# Editing an antibody Fv against RsmD

The starting design is an antibody Fv modelled against the bacterial 16S rRNA (guanine(966)-N(2))-methyltransferase RsmD.

Target: MRIIAGLHRGRRLKVPKNLPVRPTTDRAREALFSILNHKVNFSEVHVLDLYSGTGSIGIEFCSRGCHAVTSVDADHKCVQFVQQTAEELKLPIQTFRSTAQNYLSKCAQPYDLIFADPPYTEGKEEFAKMVQLIQERKLLNPNGWFILEHSEQLSFSHENGFLEERKYGGCVFSFFQLTN

Starting design: VH: QVQLVQSGAEVKKPGSSVKVSCKASGGSFSNSAIGWVRQAPGQGLEWVGSVIPATGITNYARKFQGRVTITADKSSNIAYMELTSLRFEDTAVYYCARLWKTYIVDDDIQISYAIDVWGQGTTVTVSS VL: QSALTQPPSASGSPGQSVTISCTGTYNDVGFKYYISWYQQHAGKVPKLMIFEDKYRASGVPDRFSGSKSGNTASLTVSGLQAEDEADYYCSSNVDPQGALVFGGGTKLTVL

Co-folded model of the target and the binder:
Amino acid sequence: MRIIAGLHRGRRLKVPKNLPVRPTTDRAREALFSILNHKVNFSEVHVLDLYSGTGSIGIEFCSRGCHAVTSVDADHKCVQFVQQTAEELKLPIQTFRSTAQNYLSKCAQPYDLIFADPPYTEGKEEFAKMVQLIQERKLLNPNGWFILEHSEQLSFSHENGFLEERKYGGCVFSFFQLTN
Amino acid sequence: QVQLVQSGAEVKKPGSSVKVSCKASGGSFSNSAIGWVRQAPGQGLEWVGSVIPATGITNYARKFQGRVTITADKSSNIAYMELTSLRFEDTAVYYCARLWKTYIVDDDIQISYAIDVWGQGTTVTVSS
Amino acid sequence: QSALTQPPSASGSPGQSVTISCTGTYNDVGFKYYISWYQQHAGKVPKLMIFEDKYRASGVPDRFSGSKSGNTASLTVSGLQAEDEADYYCSSNVDPQGALVFGGGTKLTVL
């Protein structure tokens, strides 16, 4: 796993082979952060990384100057890896062992950016429930985004708060904001 | 792999003090906590206290408050436990311990601690 | 304050299963914090076996399992082997700052 830009640019992280993860490709991460460069000031956003896996997205945010990242994964080995990496690199990442649904149901504060990369074995209904929960609990700050990574076989353009989608290879990033 | 290496055995008189050191090797102390656990001969494990190296915040078991001081120097990766006004019943093996902290969300937000690394132990004998 | 109660001893024959209990009260809403289990062979340092009630530490055989229901945690050793003869301690934090408490320990004898 490689950090693309910022303070830790070019650093390669050794990922334990026993982690149950599907890593986001370097190309997909580069594309996502190219888009985000035009949408956010990294130093001013509080980020929630759901289904964080190896933490590649949250770690990249930190490397680009983000001071507040919350990393959530249900797998204790992934949580331990992210927590250890954050300690070694002195990154401002707080970790939780939780399902995304439990965390979104219980978290006390909204975020400026929520990212989710759920396993593709989860169905469209589970993704839609996540979007609905974020809307109902108003878990985004003003002008905040929810970003869902999913396969190109799915579409969420009919879901409440959908703004746009961007396709990169076999994956899609769908962007949402709160509705009234 | 992190290992905790403790200072050698001590023989002390009642009323004196002992200071046991614990150094991390093969890594550093976590930002979680460094704890101390003792075991008297033939007895179970007993919590003494801990310190969080990043903040200096301590907790001491009620039994030891007023007699124990636990410190850590994260720059040198050394933690210390000092126990004063020693008594015969303070004769024990004293273990340093690295505490691993996890935030967990179930019905509400909770914190779990576990000792993932133990030092080899330091025997303190209080004898006249 | 919380207290963790374990039976002082347990025994089983090779190949059998043995369950060691750990019962406690903590705060007004029941057993709030997670349990860890430690194994200690005679003359040796303790070793983490189970954390967060049910997860095995690295290198711990899958014949060791943990569970918790209500105010009682359980360590189960299946397929009992001679090397499992040891003292077993449960432990929990009693506050968010990491103050710990230990059970009194259970001596497991393999017959």

All structures are computed, as is every verdict on whether an edit strengthens, weakens or maintains binding; nothing is measured. Numbering is sequential along each chain, and binder residues are marked VH or VL.

CDR-H3 lies along a target strand, where VH Y103 and V105 form backbone hydrogen bonds with R97. VH W100 rests on the target's helical Q80, Q83 and Q84, while VH D107 reaches K106 in another helix. VL F51 and Y55 cover target H76, and VL E52 and Y55 engage R97.

Each design is compared with the parent sequence, the best so far.

## 1. VL G30S

Predicted affinity is essentially unchanged, so the parent stays. Neither glycine nor serine at this CDR-L1 position holds a target contact. Elsewhere, VH Y103 gains packing against target Q94, without evident benefit.

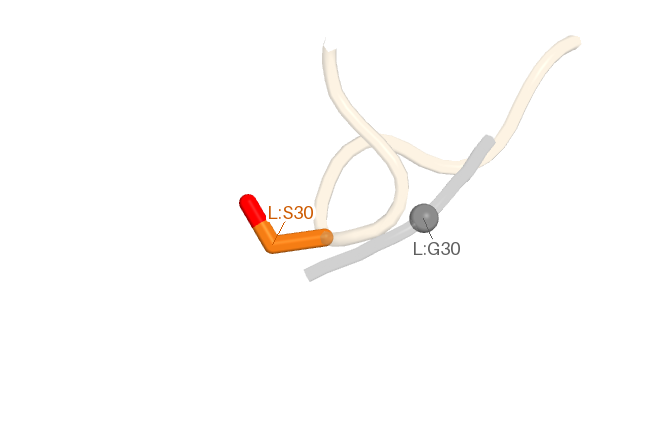
VL G30S has no target residue near enough to draw; close-ups show old side chains in gray, new ones in orange and target residues in blue. The close-ups each come from a single predicted structure, whose polar contacts are dashed; a bond that most other predictions lack is treated as absent in the text.

## 2. VH V105I

Predicted affinity decreases, and valine is kept. Isoleucine touches the same target residues, F96, S98, N102, Y103 and K106, and preserves the backbone pairing with R97. The contacts do not explain the loss, though the extra methylene may crowd a snug site.

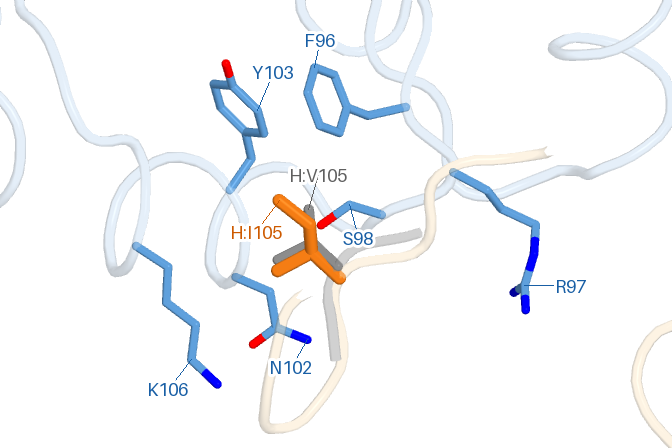
VH V105I with target F96, R97, S98, N102, Y103 and K106.

## 3. VH S30R/T102I

The pair sharply decreases predicted affinity and is discarded. In CDR-H1, VH S30 grazes target E87, whereas arginine lies against K90, bringing like charges together. VH 102 in CDR-H3 makes only glancing contacts before and after. Around target R97, VL Y55 loses its packing as VL E52 gains some. Either edit could be responsible.

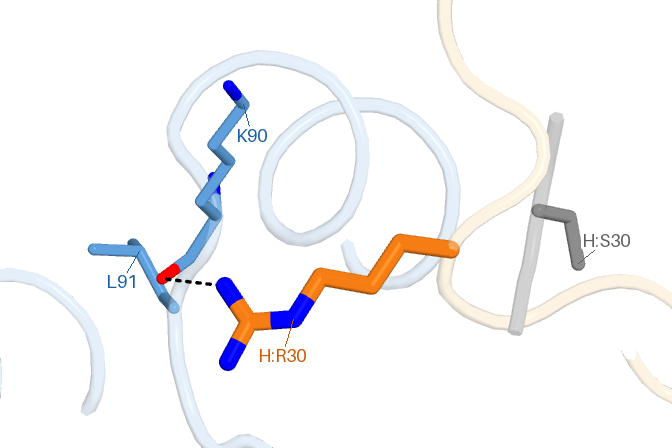
VH S30R near target K90 and L91, with the old binder laid onto the new pose.

## 4. VH D106F, VL Y55L

Predicted affinity decreases steeply, and neither edit is kept. In CDR-L2, leucine still touches target H76 but loses tyrosine's packing and hydrogen bond with R97, plausibly because it lacks a flat ring and a hydroxyl. VH D106F also removes a negative charge near target K106, leaving only a light touch on N102. Both changes may contribute.

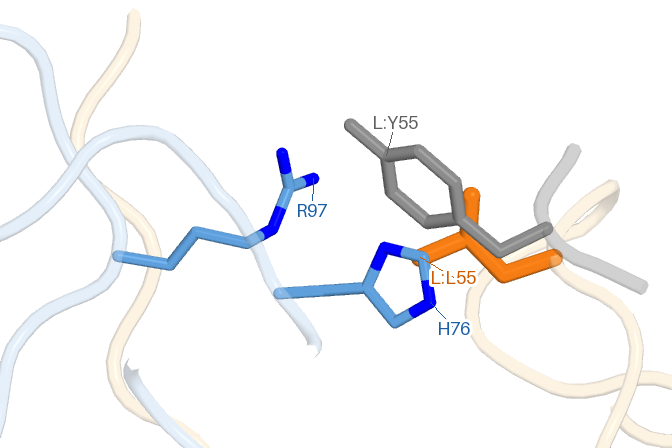
VL Y55L beside target H76 and R97.

## 5. VH S30D, VL E52Y

A large decrease in predicted affinity rules this design out, and it cannot be placed reliably on the target. VL E52Y removes the carboxylate that forms a salt bridge with target R97, a likely cause. However, VH S30D also adds negative charge near target E87.

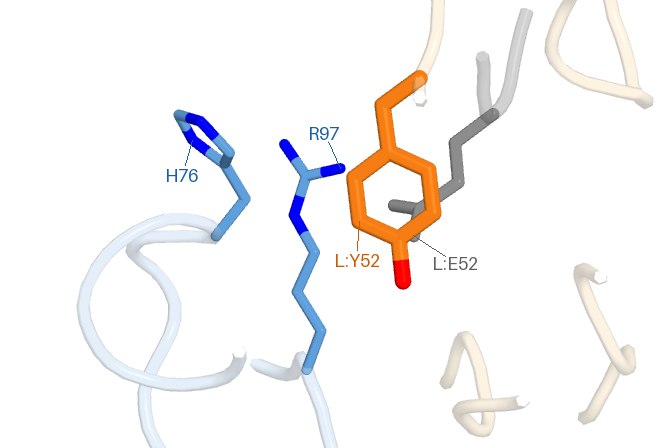
VL E52Y with target H76 and R97.

## 6. VH N31T/S32R

Predicted affinity increases, making this the parent sequence. Both original CDR-H1 residues only brush target E87. VH T31 holds no lasting contact, but the long, positive VH R32 packs against E87 and forms a salt bridge with it. That pairing probably explains the gain, although the edits are not tested separately.

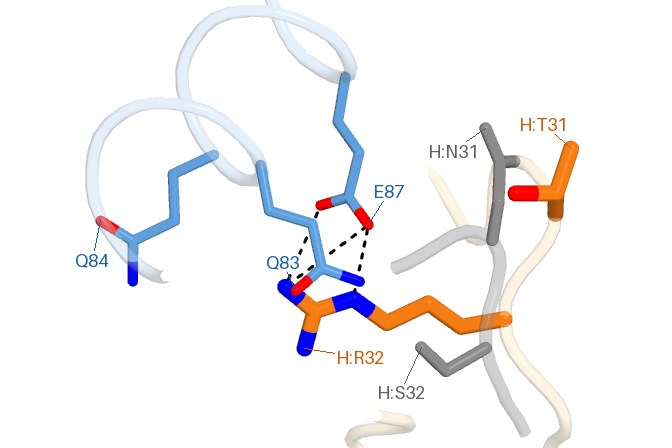
VH N31T/S32R beside target Q83, Q84 and E87.

## 7. VH I109T

This edit greatly decreases predicted affinity, so isoleucine stays. It lightly touches target F96 and K106, while threonine grazes only F96. So small a contact change hardly explains the result; the larger hydrophobic side chain may help support CDR-H3.

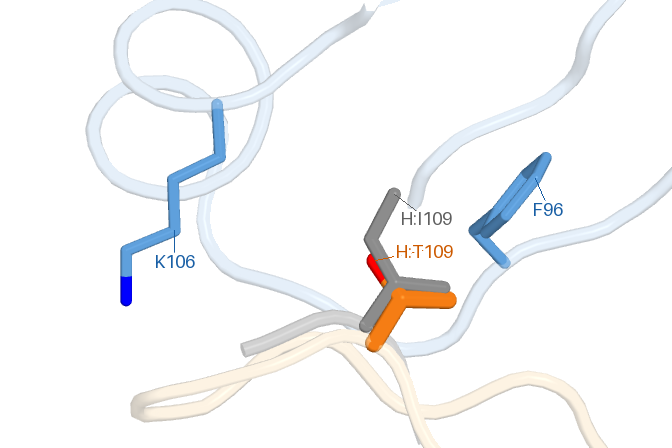
VH I109T near target F96 and K106.

## 8. VH Y103N, VL Y55F

Together these edits increase predicted affinity, and both enter the parent. Asparagine retains the packing on target F96 and backbone pairing with R97, and adds a hydrogen bond to the T95 backbone. A short amide seems well suited to this strand edge. VL F55 gives up the hydrogen bond to R97 but, unlike leucine, still packs on both H76 and R97. Neither edit can be credited alone.

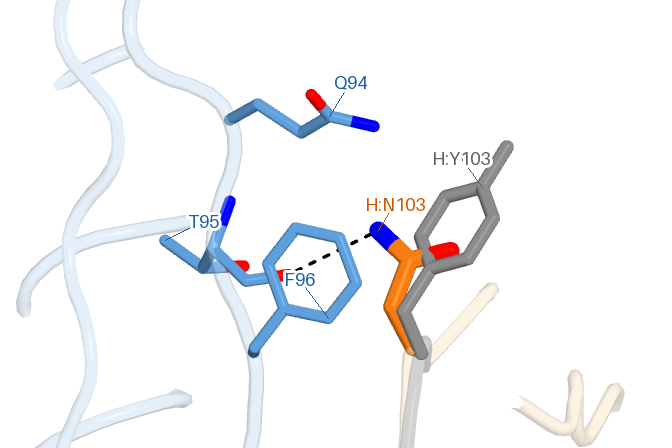
VH Y103N alongside target Q94, T95 and F96.

## 9. VH N103I/I109P

Predicted affinity decreases substantially, leaving the parent in place. VH I103 keeps the contacts with target F96 and R97 but loses the bond to T95. VH I109 packs on target K106 in the current parent; proline loses this contact and may distort the loop. A new backbone hydrogen bond from VH V105 to target S98 does not compensate.

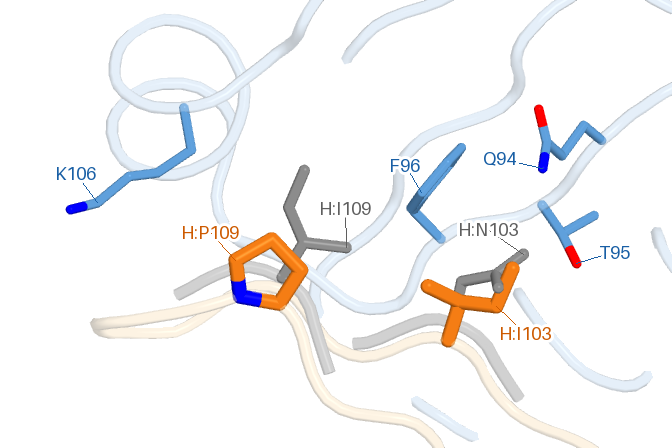
VH N103I/I109P with target Q94, T95, F96 and K106.

## 10. VH V105E

The result is a large decrease in predicted affinity, with no dependable pose, and the edit is dropped. Valine nestles among target F96, S98, N102 and K106. Glutamate is longer and costly to strip of water, which probably outweighs any attraction to the lysine. Like isoleucine, it may simply be too large.

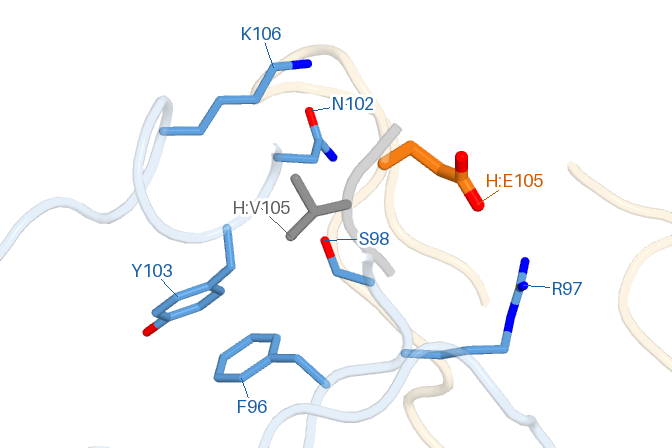
VH V105E amid target F96, R97, S98, N102, Y103 and K106.

## 11. VH A114Y

Predicted affinity increases, and the edit is carried forward. Alanine at this CDR-H3 position makes no steady contact, whereas tyrosine reaches target Q80 and hydrogen-bonds to it. The gain belongs to this single edit and probably reflects that added reach.

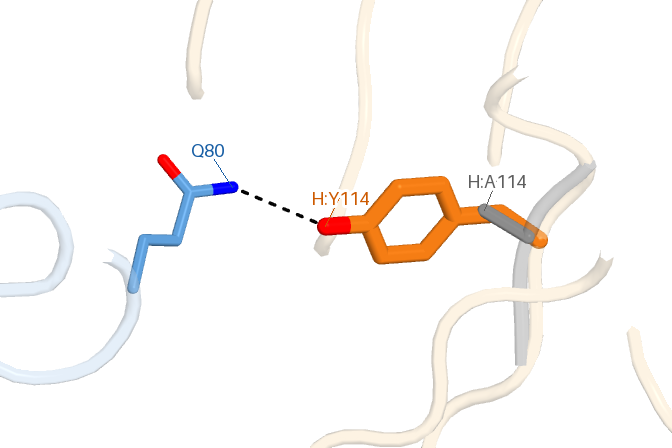
VH A114Y and target Q80.

## 12. VL E52P

Proline decreases predicted affinity heavily and leaves the pose uncertain, so glutamate remains. As with tyrosine here, the charge partner for target R97 is gone. This supports a key role for the salt bridge, though proline could also disturb the CDR-L2 backbone.

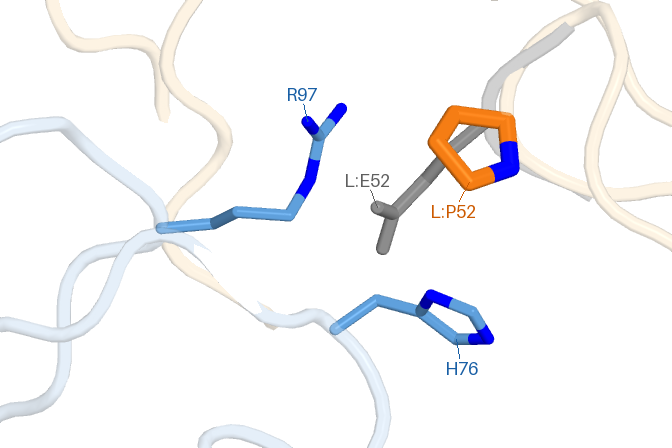
VL E52P with target H76 and R97, the variant laid onto the earlier design's pose.

## 13. VL Q97N/A99S

Predicted affinity holds about level, and the parent is retained. These CDR-L3 positions have no persistent target contact before or after, consistent with their tolerance of mild edits.

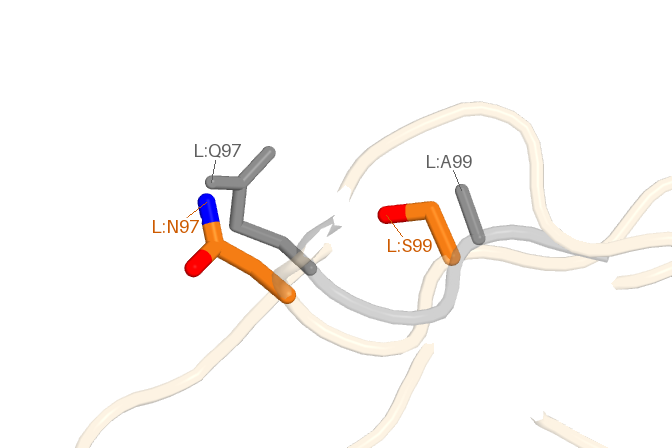
VL Q97N/A99S, with no target residue close enough to draw.

## 14. VH F29P/N103T

Predicted affinity barely moves, so the edits are not adopted. In CDR-H1, proline packs against target E87, where phenylalanine has no stable contact. Threonine keeps the contacts with target F96 and R97 but loses the bond to T95. Either that bond matters little or the proline offsets its loss.

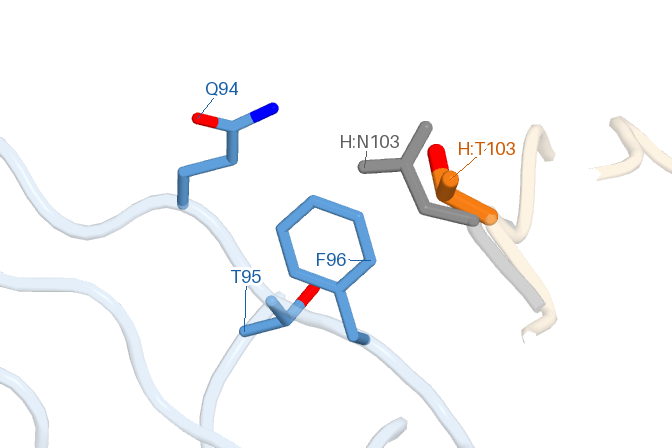
VH N103T alongside target Q94, T95 and F96.

## The best design

Design 11 is the best overall, carrying VH N31T/S32R/Y103N/A114Y and VL Y55F. Its predicted affinity is far above that of the start, and its interface is confidently modelled.

Final sequence: VH: QVQLVQSGAEVKKPGSSVKVSCKASGGSFSTRAIGWVRQAPGQGLEWVGSVIPATGITNYARKFQGRVTITADKSSNIAYMELTSLRFEDTAVYYCARLWKTNIVDDDIQISYYIDVWGQGTTVTVSS VL: QSALTQPPSASGSPGQSVTISCTGTYNDVGFKYYISWYQQHAGKVPKLMIFEDKFRASGVPDRFSGSKSGNTASLTVSGLQAEDEADYYCSSNVDPQGALVFGGGTKLTVL

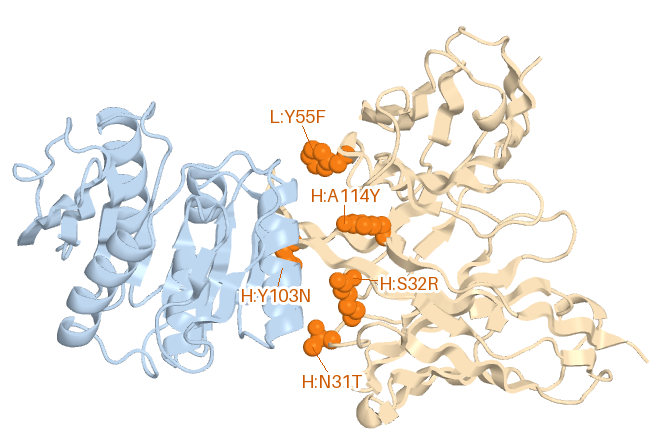
The final complex, with the target pale blue, the binder pale orange and side chains that differ from the start as orange spheres.

## What this target wants

The predictions favor a CDR-H3 whose backbone pairs with target R97 through VH 103 and 105. They prefer compact valine at VH 105 and hydrophobic isoleucine at VH 109, beside target K106. A small polar residue appears suitable at VH 103, though it is only tried alongside other edits.

Around R97, they favor glutamate at VL 52 and an aromatic ring at VL 55, whose hydroxyl seems dispensable. On the target's helix, they favor arginine at VH 32, which pairs with E87 and also hydrogen-bonds to Q84 in the final model, and tyrosine at VH 114 for Q80. VH W100, K101, I104 and D107 and VL F51 also make contacts but are never varied.

The predictions argue against enlarging or charging VH 105, putting threonine or proline at VH 109, and removing the VL 52 carboxylate. Charged residues at VH 30 and the VH D106F and VL Y55L edits warrant caution, though each fares poorly only in combination.